A binder for this ChrR-like cupin domain-containing protein from Pedobacter ginsenosidimutans faces a chemically mixed surface, where hydrophobic side chains lie among acids, arginines and exposed backbone. It must cover the greasy parts without leaving polar groups buried and unpaired.

Target sequence: MKYQHIKPEDFIWMESEIGIQTARFSDFGVIMSVVRGKKGTTSKSHSHSEGSYIFIVSGKVKIDEFILEPGTAGACRPGAGHYQQTFLEDSEYIVCRSAKDSITLEEV

Starting nanobody: DVQLQESGGGSVQAGGSLTLSCTASGLDLRLYDVGWYRQAPGKERELIATITDPDFTWYKDSVQGRFIITRDNTGDNTKSTVTLQMNRLKPEDTAVYYCNTADQFRRRHTWGQGTRVTVSS

Folding the sequences together gives this model.
Amino acid sequence: MKYQHIKPEDFIWMESEIGIQTARFSDFGVIMSVVRGKKGTTSKSHSHSEGSYIFIVSGKVKIDEFILEPGTAGACRPGAGHYQQTFLEDSEYIVCRSAKDSITLEEV
Amino acid sequence: DVQLQESGGGSVQAGGSLTLSCTASGLDLRLYDVGWYRQAPGKERELIATITDPDFTWYKDSVQGRFIITRDNTGDNTKSTVTLQMNRLKPEDTAVYYCNTADQFRRRHTWGQGTRVTVSS
């Protein structure tokens, strides 16, 4: 399979929480989600997910006591407890993590 | 290839409850965002509930507090299931219910065939 791309206007977005949508990329053994949220939105946190990396594309996002601006990268270690995030502005960020299981995708 | 199957629909009196299930062949539902949609007669299909990564949930106002979406994230991924518990059902909940996943490159939207829910007054 050769290189592929898709532009943001063609993303499929799904509601994730009130005021928050995600565009999820799940194939190829990597999970990447583009997350966008409206100013004033607070995300509920019940996550016990695998370790992840986050990158702030635009806006301003508060995670617990930390305020993250564009260009900021963060990480959440596997088994980390619950955390809360608030969109201080209309914001977009990327979160990446590995799939839990081995890659089973076949070329199509 | 990839198929989604809804089950659990049926007829119930107003105030009753039903549990819908969505199962998949050809993909692991734990790795995808899953949405429940419904389509009432003469209306467009509407998104009513989602479960996303890790297990964040969203509900349309008309069902919030009455519907609960959950995902089985345990065990072997060949049997992953997403459920929609529907409580305090109203006649306006009458519709065909569909589960859906999306992928940006391989499969844009994957739909099940739907399961009918009828709520009589």
């Amino acid at each position: 399979m050769k290189y592929q791309h898709i532009k943001p206007e063609d993303f499929i977005w799904m509601e994730s929480e009130i005021g928050i949508q995600t565009a999820r990329f799940s194939d190829f053994g990597v999970i990447m989600s583009v997350v966008r949220g409206k100013k004033g939105t607070t995300s509920k946190s019940h996550s016990h997910s695998e370790g992840s990396y986050i990158f702030i594309v635009s806006g301003k996002v508060k995670i617990d006591e930390f305020i993250l601006e564009p260009g900021t990268a963060g990480a959440c270690r596997p088994g980390a407890g619950h955390y809360q995030q608030t969109f201080l502005e209309d914001s977009e960020y990327i979160v990446c993590r590995s799939a839990k299981d081995s890659i089973t995708l076949e070329e199509v | 290839d990839v198929q989604l199957q809804e089950s659990g629909g049926g007829s119930v009196q107003a105030g009753g409850s039903l549990t819908l299930s969505c199962t998949a062949s050809g993909l692991d539902l734990r790795l995808y965002d899953v949405g429940w949609y419904r389509q009432a007669p003469g209306k467009e299909r509407e998104l009513i509930a989602t479960i996303t990564d890790p297990d964040f949930t969203w509900y349309k106002d008309s069902v919030q507090g009455r519907f609960i979406i959950t995902r089985d994230n345990t065990g072997d991924n060949t049997k992953s299931t997403v459920t929609l518990q529907m409580n305090r059902l109203k006649p306006e909940d009458t519709a065909v219910y569909y589960c859906n996943t999306a992928d940006q490159f391989r499969r844009r939207h994957t739909w099940g065939q739907g399961t009918r829910v009828t709520v009589s007054s």

Residues are numbered sequentially along each chain, not by an antibody scheme, and belong to the binder unless marked as the target's. Each round mutates the parent sequence, the best design so far. All structures and outcomes come from a prediction model, and none has been measured.

## Round 1

D33 forms a salt bridge with target R24, and Q104 hydrogen-bonds to the backbone of target I12 and R24. What do D33->W and Q104->F do?

Predicted affinity decreases sharply, and no reliable complex emerges. Either bulky ring could disrupt a polar anchor.

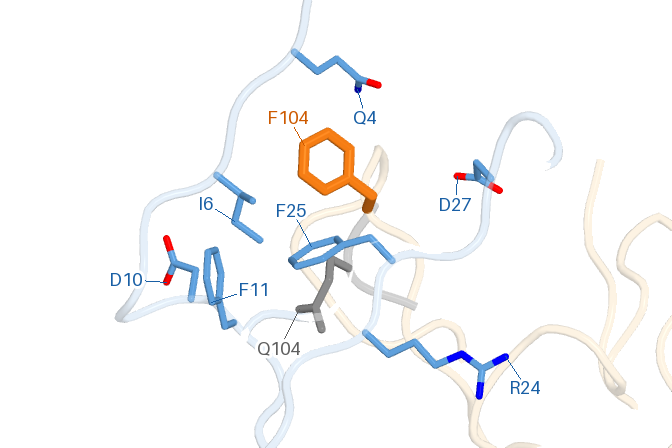
Q104->F near target F11, R24 and F25, with the old side chain gray, the new one orange and the target blue. Only one of the repeated predictions is pictured each time, with dashes for its possible hydrogen bonds; the text follows the consensus of the predictions, so the two can differ.

## Round 2

G35 grazes target M14, while R106 rests against target D27. How do G35->W and R106->L fare?

Predicted affinity decreases. W35 packs on target M14, but L106 makes no lasting contact, the binder shifts, and D33, T50 and T52 lose hydrogen bonds. The tryptophan may act as a wedge.

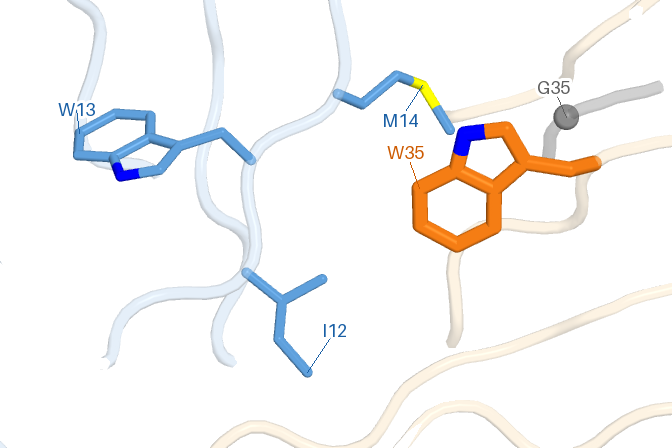
G35->W beside target I12, W13 and M14.

## Round 3

Y32 hydrogen-bonds to target D27, and F105 lies against target Q4, H5, I6 and F25. What follows from Y32->H with F105->L?

Predicted affinity increases, and this becomes the parent sequence. H32 hardly engages, but L105 packs on target Q4, D27 and F28 and bonds to Q4 through its backbone. R107 gains a salt bridge with target D10, and D103 no longer crowds the like-charged target D27. Leucine may seat CDR3 better, though either mutation could be responsible.

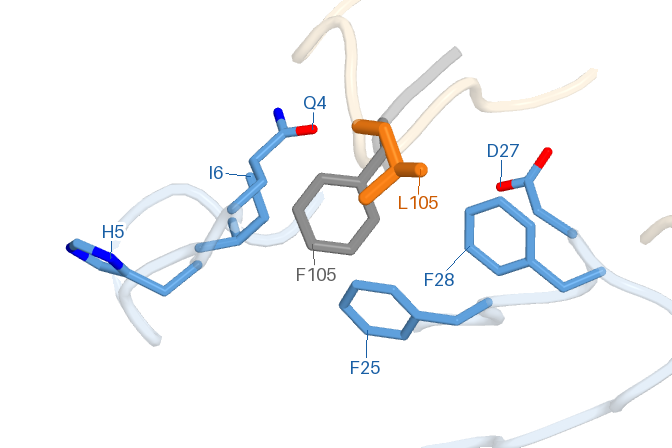
F105->L among target Q4, I6, F25, D27 and F28.

## Round 4

R30 only brushes target R24, and P54 has no consistent contact. Do R30->G and P54->S matter?

Predicted affinity holds steady, so the parent sequence stays. S54 hydrogen-bonds to target R97, but L31 and D33 lose hydrogen bonds, perhaps cancelling the gain.

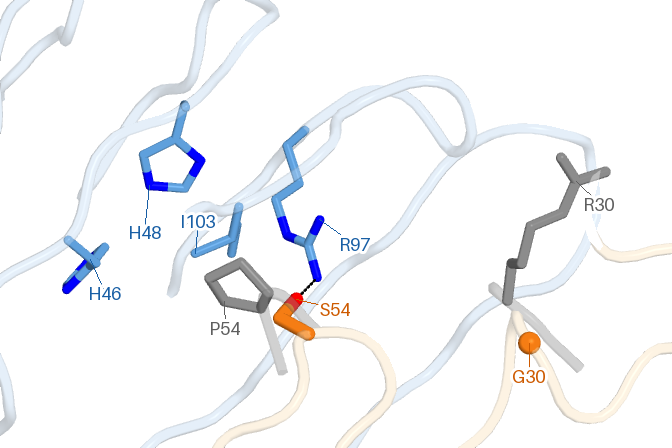
P54->S and R30->G, with target H46, H48, R97 and I103.

## Round 5

D53 forms salt bridges with target R24 and R97, whereas D103 just reaches target I12. What about D53->F and D103->G?

The result is a large decrease in predicted affinity, with no dependable pose. A phenyl ring may crowd the arginines, or glycine may loosen CDR3.

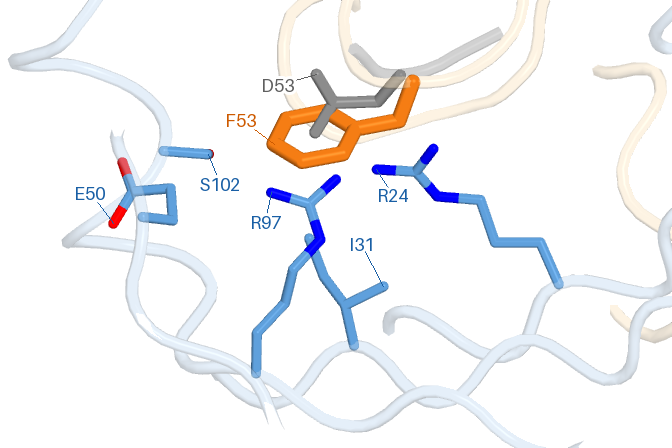
D53->F laid onto the parent's pose, near target R24 and R97.

## Round 6

L31 packs on target A99, and its backbone bonds to target R24 and S26; P54 has no regular partner. What happens with L31->S and P54->T?

Predicted affinity decreases steeply, and the binder cannot be placed with confidence. Position 54 has already tolerated serine, so suspicion falls on the lost leucine, although threonine's branching could also matter.

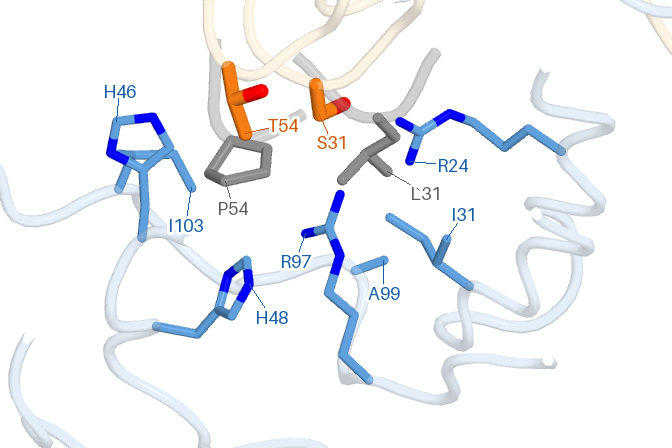
L31->S and P54->T, with target R24, R97, A99 and I103.

## Round 7

L31 still rests on target A99, and N100 skims target M14. How do L31->V and N100->A compare?

Predicted affinity is essentially unchanged, and neither is kept. V31 retains the backbone bonds and packs on target I31, while A100 stays peripheral. A smaller branched hydrophobe apparently suffices at 31.

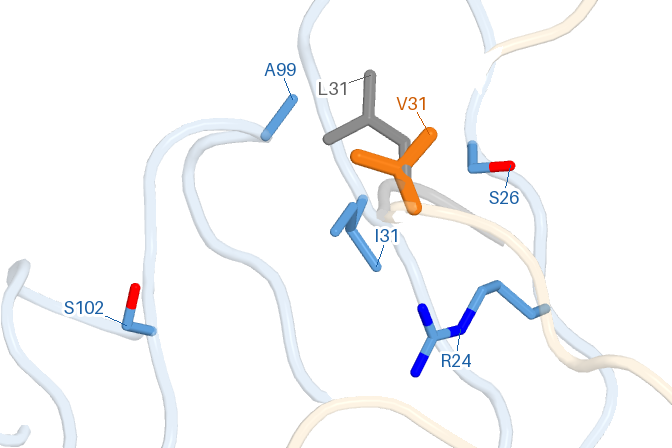
L31->V near target R24, S26, I31 and A99.

## Round 8

L105 nestles against target Q4, D27 and F28, while R108 scarcely meets target I12. What comes of L105->A and R108->N?

Predicted affinity decreases greatly. A105 loses leucine's packing and backbone bond, and R107 leaves target I6. N108 is as marginal as the arginine was, so alanine's short reach is the likelier cause.

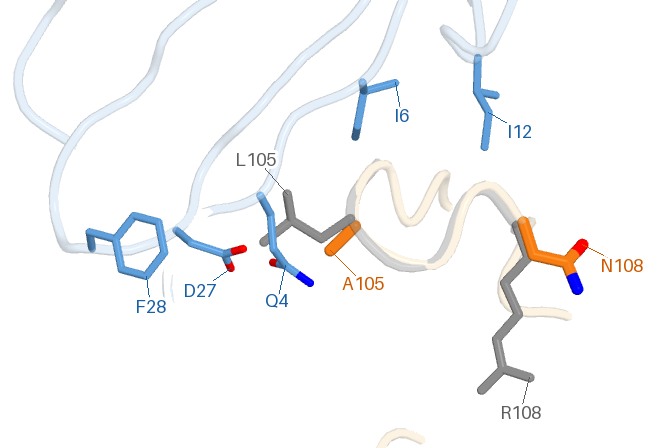
L105->A and R108->N, with target Q4, I6, I12, D27 and F28.

## Round 9

Q104 bonds to the backbone of target I12 and packs on target F25; H109 also touches target I12. What is the effect of Q104->N and H109->L?

Predicted affinity increases, giving a new parent sequence. N104 bonds to the backbone of both target I12 and R24, L109 packs on target I12, and R106 forms a salt bridge with target D27. The shorter amide may fit the backbone better, and leucine suits a greasy neighbour, but their contributions cannot be separated.

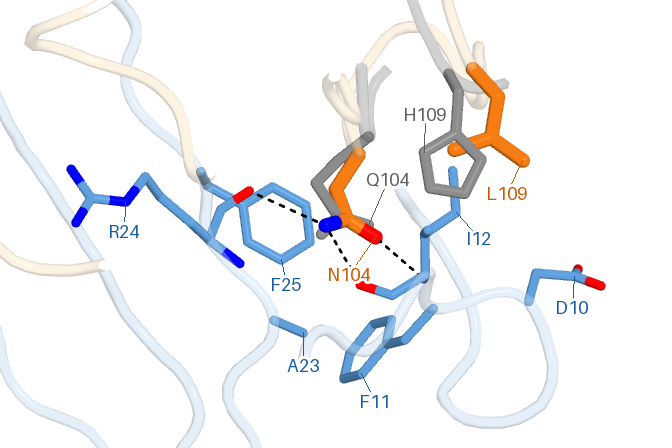
Q104->N and H109->L around target I12, R24 and F25.

## Round 10

T57 lightly touches target S16 and E17, and L105 sits beside target D27 and F28. Where do T57->N and L105->R lead?

They bring a large decrease in predicted affinity. N57 remains marginal. R105 does form a salt bridge with target D27, but L31 and D33 lose hydrogen bonds. The new charge pair probably cannot make up for leucine's fit.

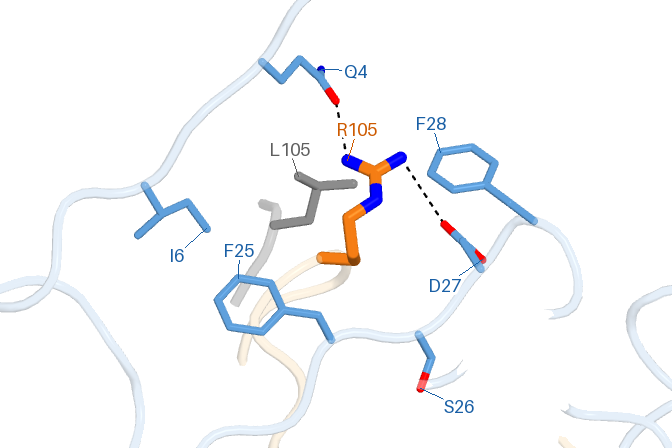
L105->R beside target Q4, S26, D27 and F28.

## Round 11

D53 pairs with target R24 and R97, and F56 packs on target E17, H46 and L105. What results from D53->G with F56->Y?

Predicted affinity barely moves, and the parent sequence stands. G53 gives up the salt bridges, Y56 keeps only target H46, and T50 switches from target E15 to S16. Those salt bridges seem dispensable.

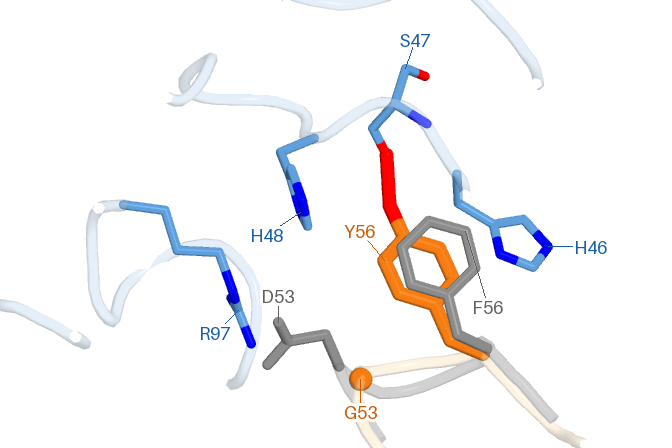
F56->Y and D53->G near target H46, H48 and R97, with the old binder laid onto the new pose.

## Round 12

D33 pairs with target R24 and hydrogen-bonds to target T22, while F56 lies on target E17, H46 and L105. How does D33->N with F56->Y turn out?

Predicted affinity stays level, so neither carries forward. N33 keeps the packing and hydrogen bond without the charge, and Y56 bonds to target S45. A small polar group looks sufficient at 33.

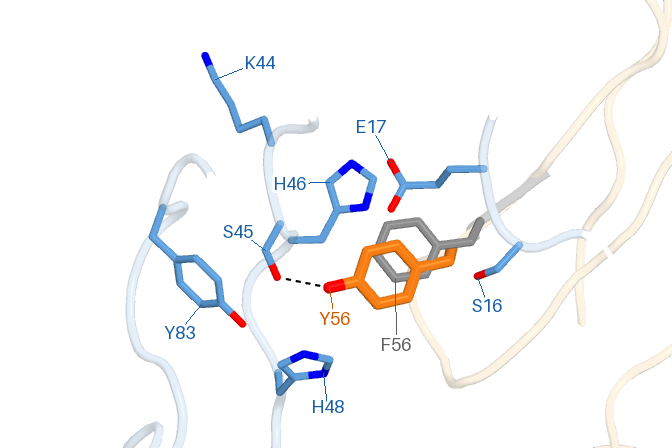
F56->Y near target E17, S45 and H46.

## Round 13

F56 has those same partners, and L105 contacts target Q4, D27 and F28. What if F56->Y accompanies L105->F?

Predicted affinity decreases drastically, leaving no trustworthy pose. Y56 has been tolerated twice, which points to F105, even though the starting design could dock with it.

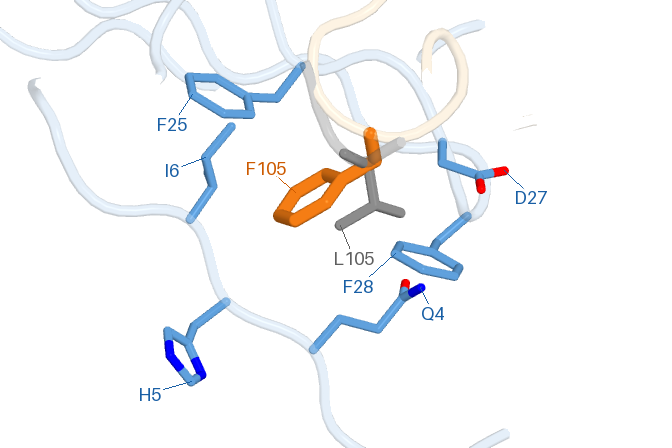
L105->F among target Q4, I6, F25 and F28.

## Round 14

D33 and D53 both form salt bridges with target R24, and D53 also with target R97. What do D33->N and D53->G do together?

Predicted affinity increases, and both enter the parent sequence. N33 hydrogen-bonds to target R24, G53 only grazes target R97, and T50 moves to target S16. Burying the acids may have cost more than their salt bridges repaid. Each mutation was neutral alongside F56->Y, so either the pair is needed or the tyrosine masked a benefit.

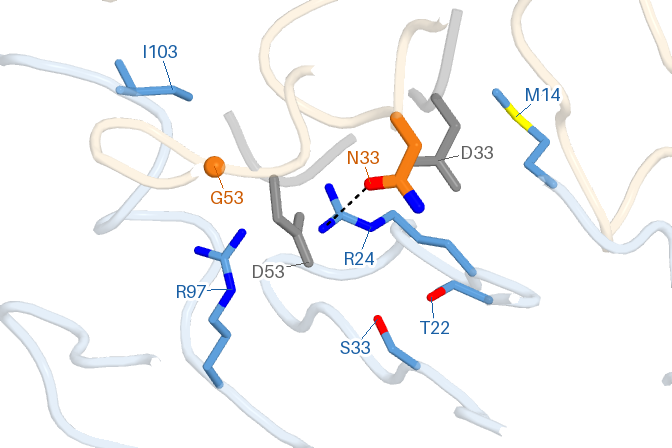
D33->N and D53->G, with target M14, T22, R24 and R97.

## Round 15

L105 packs on target F25, D27 and F28, and R106 pairs with target D27. What is the outcome of L105->F and R106->T?

A steep decrease in predicted affinity follows. F105 returns to target Q4, H5, I6 and F25 without leucine's backbone bond, and T106 loses the salt bridge. Both losses may count, and the first echoes round 13.

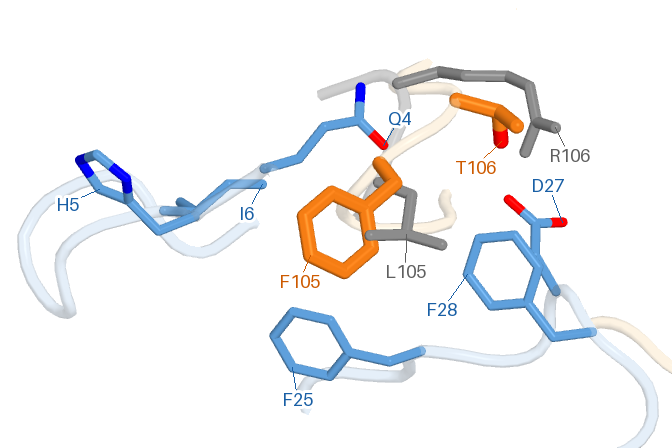
L105->F and R106->T near target Q4, I6, F25 and D27.

## Round 16

L31 now packs on target I103, and L109 on target I12. How do L31->A and L109->I perform?

Predicted affinity decreases heavily, and the binder shifts. I109 still covers target I12, but A31 keeps only its backbone bonds, and R30 also leaves target I103. As with serine, the side chain at 31 is probably too small.

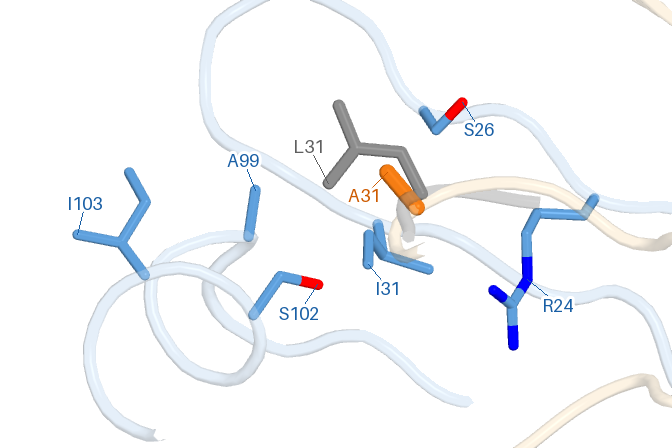
L31->A near target R24, S26, A99 and I103.

## What the target asks for

The best design comes from round 14. It carries Y32->H, D33->N, D53->G, Q104->N, F105->L and H109->L, and its predicted affinity is far above that of the start.

Final sequence: DVQLQESGGGSVQAGGSLTLSCTASGLDLRLHNVGWYRQAPGKERELIATITGPDFTWYKDSVQGRFIITRDNTGDNTKSTVTLQMNRLKPEDTAVYYCNTADNLRRRLTWGQGTRVTVSS

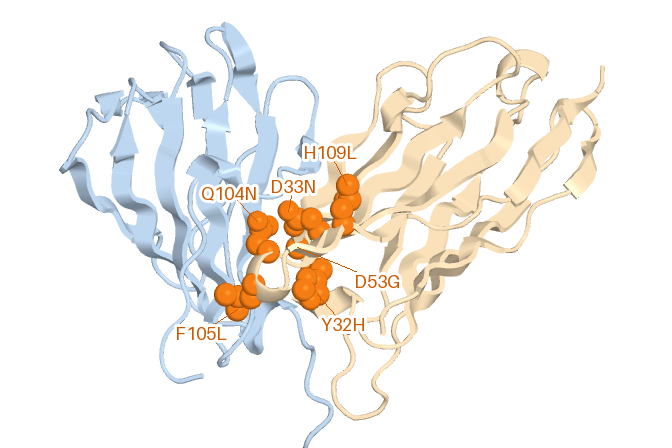
The final complex, with the target pale blue, the binder pale orange and mutated side chains as orange spheres.

The predictions favor an interface carried by CDR3: leucine at 105 against target F25, D27 and F28, a short amide at 104 bonding to target backbone, and leucine at 109 over target I12. Arginine at 106 complements target D27. In CDR1, position 31 calls for a branched hydrophobe such as leucine or valine. Near target R24 and R97, they favor neutral asparagine at 33 together with glycine at 53, and position 56 accepts phenylalanine or tyrosine.

They disfavor alanine, arginine or phenylalanine at 105, very small residues at 31, and bulky rings at 33, 35, 53 or 104. Because every mutation came with a partner, these preferences are inferences, firmest at 105 and 31, where several variants agree.